# A nanobody against a Flavobacteriaceae STAS domain

The starting design is a 124-residue nanobody that sits across the strands and one helical face of its target, a STAS domain-containing protein from Flavobacteriaceae. All structures and binding effects here are computed; none are measured.

Target: MALQVKIQNQMLEVLGELTSENTLILKDHLDNFLNEFDNIILNLENVTVLEESSAITMEQMYLEYIQNRKGIQIIGKQNQHIAGVMKQTKTSYILCNDRV

Starting design: QVQLQESGGGLVQTGGSLRLSCKASGRTSDIIAVAWSRQAPGKQREFVASIAWEYGFPYYSGSVKGRFTVSRDNAKETVYLQMNDLKPEDSAVYYCAANNGFVSLYSDEGYEYWGRGTQVTVSS

The predicted pose of the binder on its target:
Amino acid sequence: MALQVKIQNQMLEVLGELTSENTLILKDHLDNFLNEFDNIILNLENVTVLEESSAITMEQMYLEYIQNRKGIQIIGKQNQHIAGVMKQTKTSYILCNDRV
Amino acid sequence: QVQLQESGGGLVQTGGSLRLSCKASGRTSDIIAVAWSRQAPGKQREFVASIAWEYGFPYYSGSVKGRFTVSRDNAKETVYLQMNDLKPEDSAVYYCAANNGFVSLYSDEGYEYWGRGTQVTVSS
């Protein structure tokens, strides 16, 4: 299951479904990117399905990046497709206001 | 809007090296990513490597990681695929592809503009 993205202007936009498998691919990419660059915006506004395990993985990587002083901002507050899962998993707090 | 032309293919012995080039022309300022894919006779096209245009950040399939290097020229508009330690299973037509929007990581899905391909043949 291929991860669909657009990478421009230090923003990584994700399109489609975030499953447990492809979320690990996304995490590996973000780890490698943030080893070479200081900041990235992860944009979830185009995500259509978010699995519960993916929300938990994203929370874990967000906290890890903040702890290690990596500059990550995650946007997606206006995306109704992910709001319920993130509320249920109590991970909505990792989302910030739109930053372009 | 974007035209791509591959070059650098040819015949090489097992263990040898080749460097492929992908020259982009047209509206190249809008390119987000460039990928290399390959197709052997009777097989489906498979992803080889890609590079994020703006940052030069590379992605590789497992089959070529450590042997192939994708890079972008500082003059821009040309992407290279350096292929080292070539094996007979690397024989294929190699295509470059580009897109201005969403692309798949580690896959050639989502690429809109494709070159005509260049043949790479690795002999035993």

CDR3 pairs its backbone with the target's Leu3 and Val5, while CDR2 lays aromatic side chains around the target's His29 and Phe33. Numbering is sequential along each chain, not an antibody scheme, and residues belong to the binder unless assigned to the target.

## Along the strands and helix

Problem. Ser107 in CDR3 grazes the target's Ala2. What is the expected binding outcome of methionine in place of Ser107?

Solution. Diminished binding is predicted, with no reliable pose. A long, nonpolar side chain may fit this edge poorly, though so faint a contact explains little.

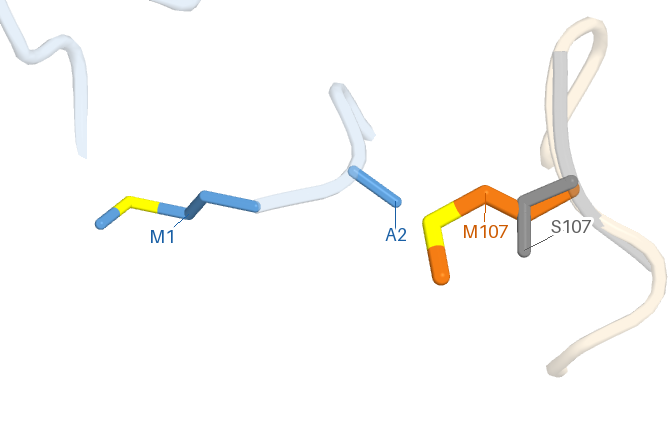
Methionine (orange) in place of Ser107 (gray), overlaid on the earlier pose beside target Met1 and Ala2 (blue). Here and below, any dashes link polar atoms that lie close in one sampled model; the description keeps to bonds found in a majority of the models.

Problem. Tyr59 in CDR2 rests against the target's His29 and hydrogen-bonds to it. What happens to binding with serine in place of Tyr59?

Solution. Predicted binding gets weaker, and the placement becomes uncertain. Serine keeps a hydroxyl but presumably lacks the reach and surface of the ring.

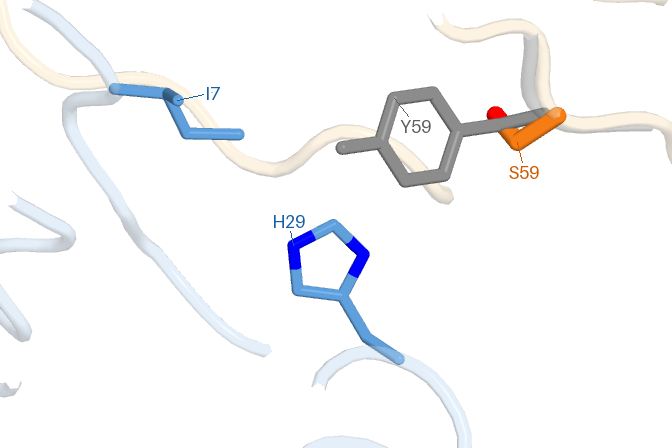
Serine in place of Tyr59, overlaid on the earlier pose near target Ile7 and His29.

Problem. Phe102 in CDR3 covers the target's Val5, Lys6, Glu13 and Leu15. Up, down or flat: how does leucine in place of Phe102 affect binding?

Solution. Down, by prediction, with no dependable pose. Leucine is also hydrophobic, so this patch probably needs the breadth of a flat ring.

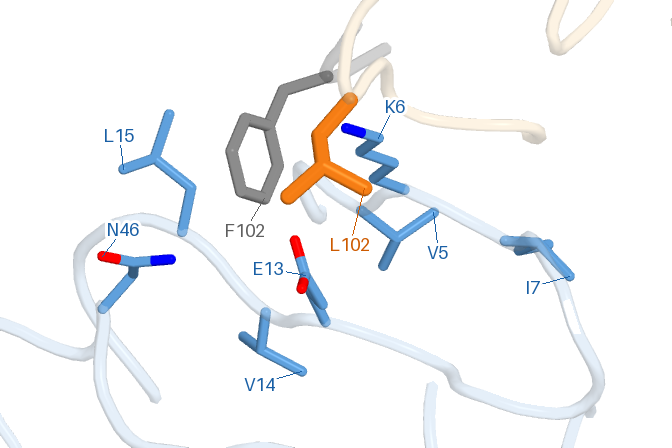
Leucine in place of Phe102, overlaid on the earlier pose near target Val5, Lys6, Glu13 and Leu15.

## CDR1 and its neighbouring loops

Problem. Ile31 in CDR1 has no lasting contact with the target. How does leucine in place of Ile31 compare with the running best?

Solution. It is predicted to outperform it, and becomes the running best. Leu31 makes no steady contact either, but Phe102 gains the target's Gln4 while Leu105 leaves the target's Leu3. The benefit seems indirect, perhaps through how the loops settle.

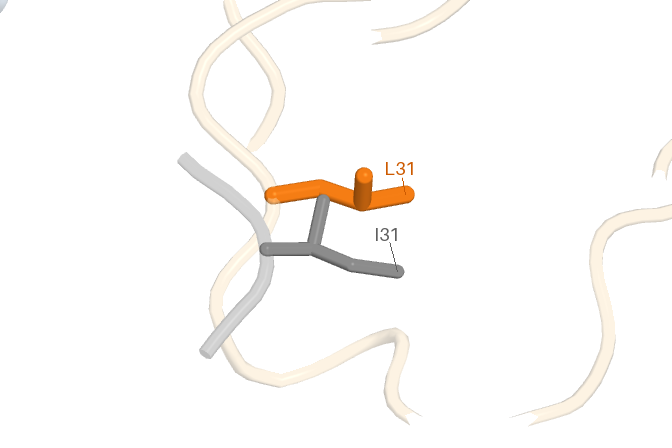
Leucine in place of Ile31, with no target residue close enough to draw.

Problem. Neither Leu31 nor Ala52 in CDR2 steadily touches the target. How would you characterise the impact on the bound state of isoleucine in place of Leu31 with proline in place of Ala52?

Solution. The modelled bound state is greatly destabilised, and no pose is trustworthy. This variant undoes a favorable substitution while restricting the CDR2 backbone, but the contacts cannot apportion the loss.

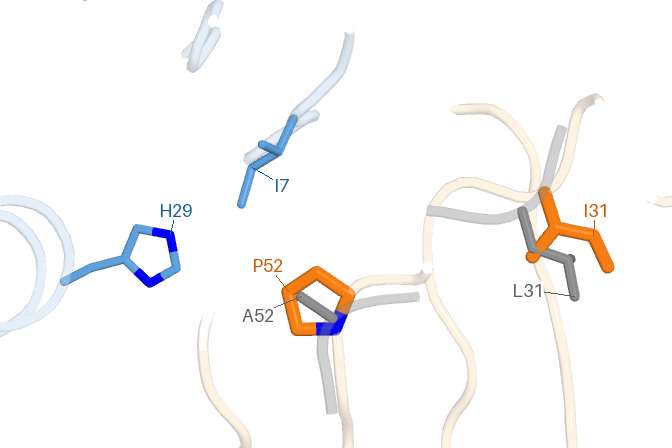
Isoleucine in place of Leu31 and proline in place of Ala52, with target Ile7 and His29.

Problem. Glu54 in CDR2 hydrogen-bonds to the backbone of the target's Asn9, while Leu31 makes no steady contact. What binding outcome is expected from arginine in place of Glu54 with isoleucine in place of Leu31?

Solution. Much diminished binding is predicted, without a credible pose. Arginine reverses the charge and cannot accept a hydrogen bond as glutamate can. That could matter, but the reversion at 31 may contribute too.

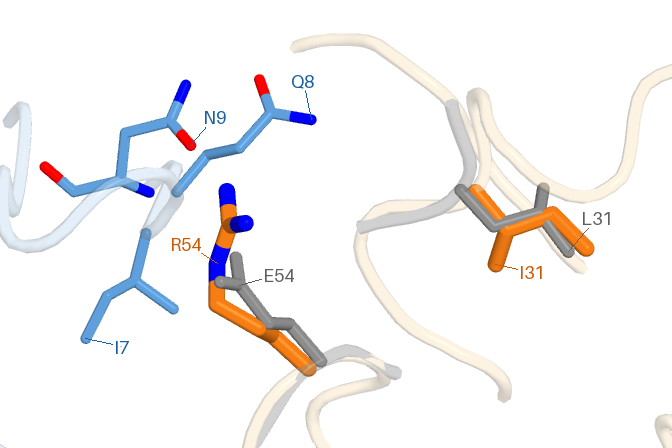
Arginine in place of Glu54 and isoleucine in place of Leu31, overlaid on the earlier pose near target Ile7, Gln8 and Asn9.

Problem. Phe102 lies on the target's Gln4, Val5, Lys6, Glu13 and Leu15, and Ser104 brushes target residues 2 to 4. What happens with leucine in place of Phe102 and proline in place of Ser104?

Solution. Predicted binding gets far weaker, and the pose is unresolved. Leucine was already unfavorable alone. Proline might also distort the backbone pairing beside it, though its effect is not isolated.

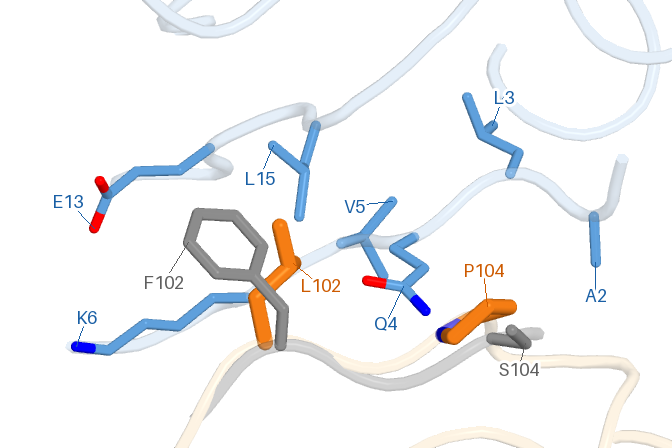
Leucine in place of Phe102 and proline in place of Ser104, overlaid on the earlier pose near target Leu3, Gln4, Val5 and Leu15.

Problem. Ile32 in CDR1 leans on the target's Lys6 and Gln8, and Ser104 skims target residues 2 to 4. Up, down or flat: what follows from phenylalanine in place of Ile32 with alanine in place of Ser104?

Solution. Sharply down in the prediction, with no reliable placement. A bulky ring may crowd the target's strand, or the lost serine hydroxyl may matter; this variant cannot separate the two.

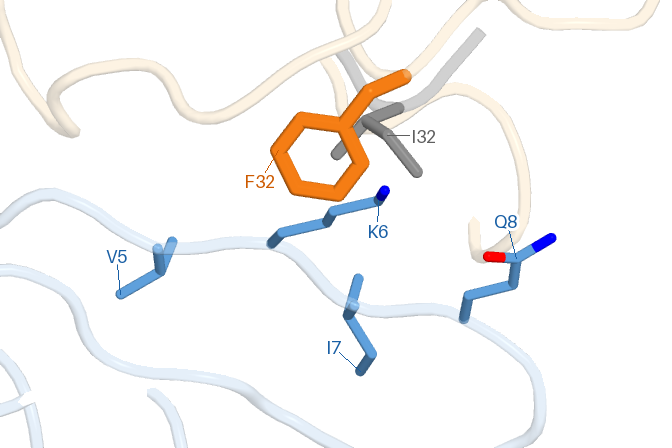
Phenylalanine in place of Ile32, beside target Val5, Lys6, Ile7 and Gln8.

## CDR3 and its surroundings

Problem. Glu112 in CDR3 makes no persistent target contact. How does aspartate in place of Glu112 compare with the running best?

Solution. It is predicted to bind better, and is carried forward alongside Leu31. Asp112 also stays off the target, but Tyr106 gains a hydrogen bond to the target's Asp28 and contact with the target's His29. Tyr59 loses its hydrogen bond to that histidine, and Leu105 loses contact with the target's Ile25. The shorter acid may subtly reposition CDR3.

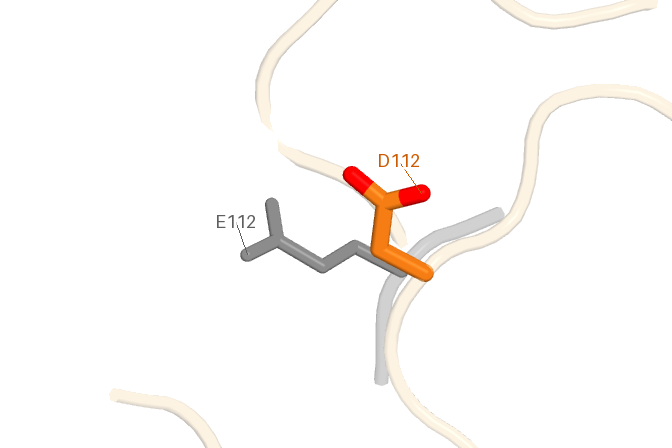
Aspartate in place of Glu112, with no target residue near enough to draw.

Problem. Asn100 in CDR3 only grazes the target's Lys6. What is the impact on the bound state of threonine in place of Asn100?

Solution. The modelled bound state is strongly destabilised. Thr100 has no steady contact, and Tyr106 comes off the target's His29, although Phe57 gains the target's Asn32. Asparagine may support a loop shape that branched threonine disfavors.

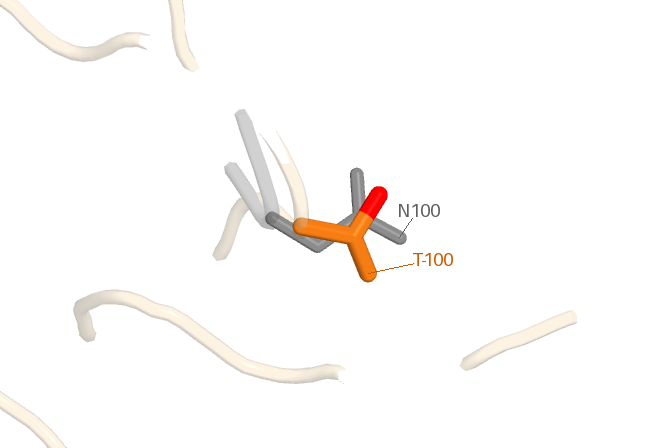
Threonine in place of Asn100, with no target residue in drawing range.

Problem. Leu31 now brushes the target's Gln8, and Ala52 the target's Ile7. With Asp112 present, what is the expected outcome of isoleucine in place of Leu31 and proline in place of Ala52?

Solution. Much diminished binding is expected, again without a dependable pose. Asp112 does not rescue the pair, and these faint contacts do not explain the loss.

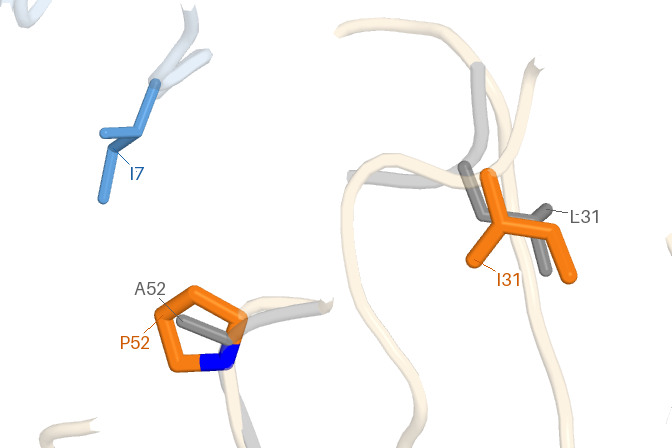
Isoleucine in place of Leu31 and proline in place of Ala52, near target Ile7.

Problem. Leu105 in CDR3 nestles against the target's Val5 and His29. What happens to binding with tryptophan in place of Leu105?

Solution. Predicted binding gets much weaker. Trp105 touches the target's Ile7 and His29 and hydrogen-bonds to the target's Val5 backbone, and Tyr59 regains its bond to the histidine. However, Tyr106 loses its hold on the target's Asp28 and His29. The large indole seems to make contacts at its neighbour's expense.

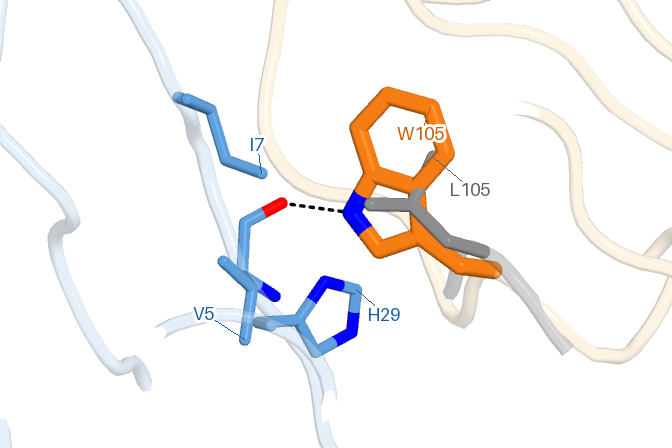
Tryptophan in place of Leu105, among target Val5, Ile7 and His29.

## Across the three loops

Problem. Tyr59 rests on the target's His29, and Ser104 lightly meets target residues 2 to 4. Up, down or flat: how does phenylalanine in place of Tyr59 with threonine in place of Ser104 affect binding?

Solution. Far down, by prediction, with an uncertain pose. One substitution removes a hydroxyl facing the helix, and the other adds branching beside the strand. Either could be responsible.

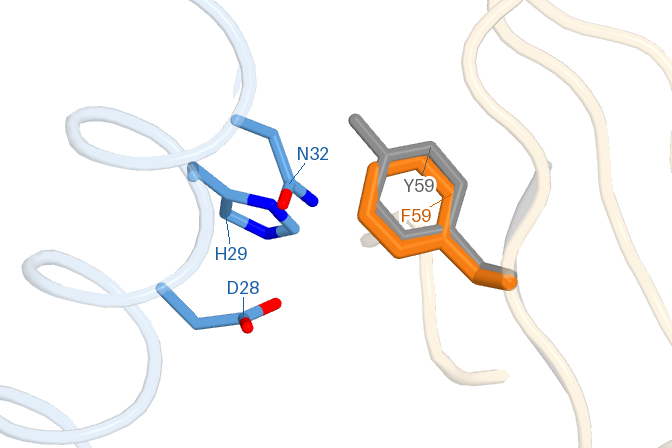
Phenylalanine in place of Tyr59, overlaid on the earlier pose near target Asp28, His29 and Asn32.

Problem. Ile32 contacts the target's Lys6 and Gln8, and Ala52 just reaches the target's Ile7. How does threonine in place of Ile32 with proline in place of Ala52 compare with the running best?

Solution. It is expected to outperform it, and both substitutions join Leu31 and Asp112. Thr32 lies against the target's Lys6 and Ile7, while Pro52 makes no steady contact. The Asp30 backbone gains a hydrogen bond to the target's Gln8, and Glu54 gains contact with the target's Asn9 and a bond to the target's Gln10 backbone. Tyr55 gives up its backbone bonds to those two target residues, and Phe57 leaves the target's Phe33.

Smaller threonine may let CDR1 settle closer, and proline may stiffen CDR2, but neither can be credited alone. Proline at 52 is evidently tolerated in this company, so its earlier results depended on context.

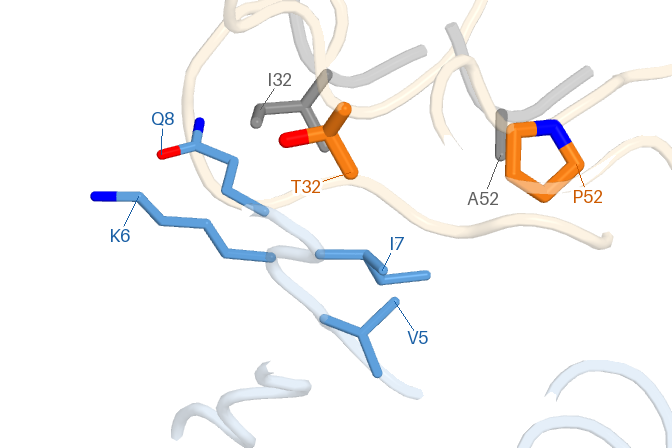
Threonine in place of Ile32 and proline in place of Ala52, near target Val5, Lys6, Ile7 and Gln8.

Problem. Tyr59 now hydrogen-bonds to the target's His29 and Asn32 while resting on the histidine. How does phenylalanine in place of Tyr59, on its own, affect the bound state?

Solution. The modelled bound state is greatly destabilised. Phe59 still meets the histidine but cannot form either hydrogen bond. Glu54 also loses packing against the target's Asn9 and Phe33, and Tyr55 against the target's Asn32. Taken with the serine result, this suggests the position needs both ring and hydroxyl.

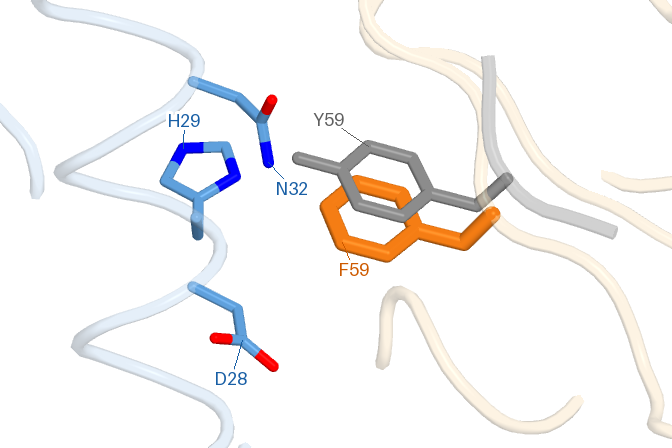
Phenylalanine in place of Tyr59, beside target Asp28, His29 and Asn32.

Problem. Phe102 still spans the target's Gln4, Val5, Lys6, Glu13 and Leu15. What is the expected binding outcome of arginine in place of Phe102?

Solution. Far weaker binding is predicted, with no convincing pose. Arginine could in principle pair with the target's Glu13, but it brings positive charge near the target's Lys6 and, like leucine, probably covers the patch less well than a phenyl ring.

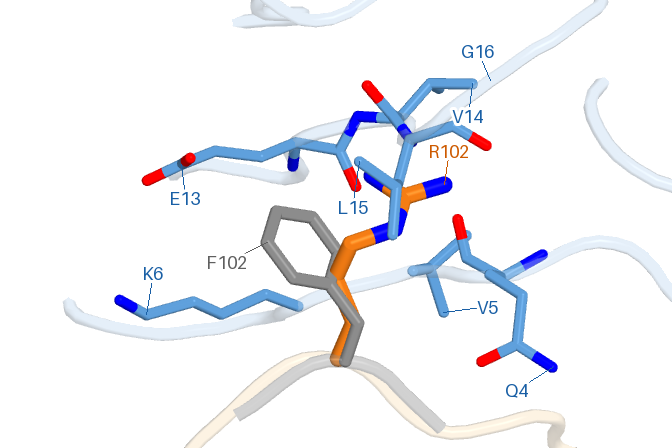
Arginine in place of Phe102, overlaid on the earlier pose near target Gln4, Lys6, Glu13 and Leu15.

## What this target wants

The best design overall carries Leu31, Thr32, Pro52 and Asp112. It is predicted to bind far better than the starting design, with a confidently modelled interface.

Final design: QVQLQESGGGLVQTGGSLRLSCKASGRTSDLTAVAWSRQAPGKQREFVASIPWEYGFPYYSGSVKGRFTVSRDNAKETVYLQMNDLKPEDSAVYYCAANNGFVSLYSDEGYDYWGRGTQVTVSS

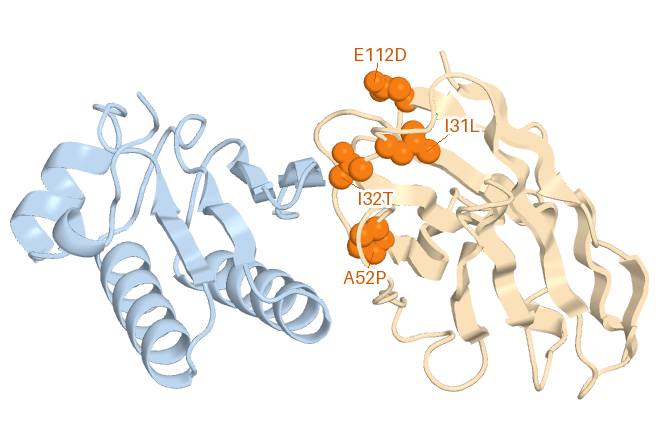
The final complex, with the target pale blue, the binder pale orange and the substituted side chains as orange spheres.

Along the target's strands, the predictions favor phenylalanine at 102, with Val103 pairing its backbone to the target's Val5. Compact Thr32 sits by the target's Lys6 and Ile7, and Glu54 bonds to the backbone of the target's Asn9 and Gln10.

On the helix, they favor tyrosine at 59, offering a ring and a hydroxyl to the target's His29 and Asn32. Leucine at 105 appears to leave room for Tyr106 to reach the target's Asp28 and His29. Tyr55, never varied, covers the target's Ile7, Phe33 and Phe37.

Behind these contacts, they favor Leu31, Asn100 and Asp112, and Pro52 when accompanied by Leu31 and Thr32: every retained variant alters a residue with little direct contact. They disfavor leucine or arginine at 102, serine or phenylalanine at 59, tryptophan at 105, threonine at 100 and methionine at 107. Arginine at 54, phenylalanine at 32 and replacements for Ser104 appear only in unfavorable combinations, so the case against them is less certain.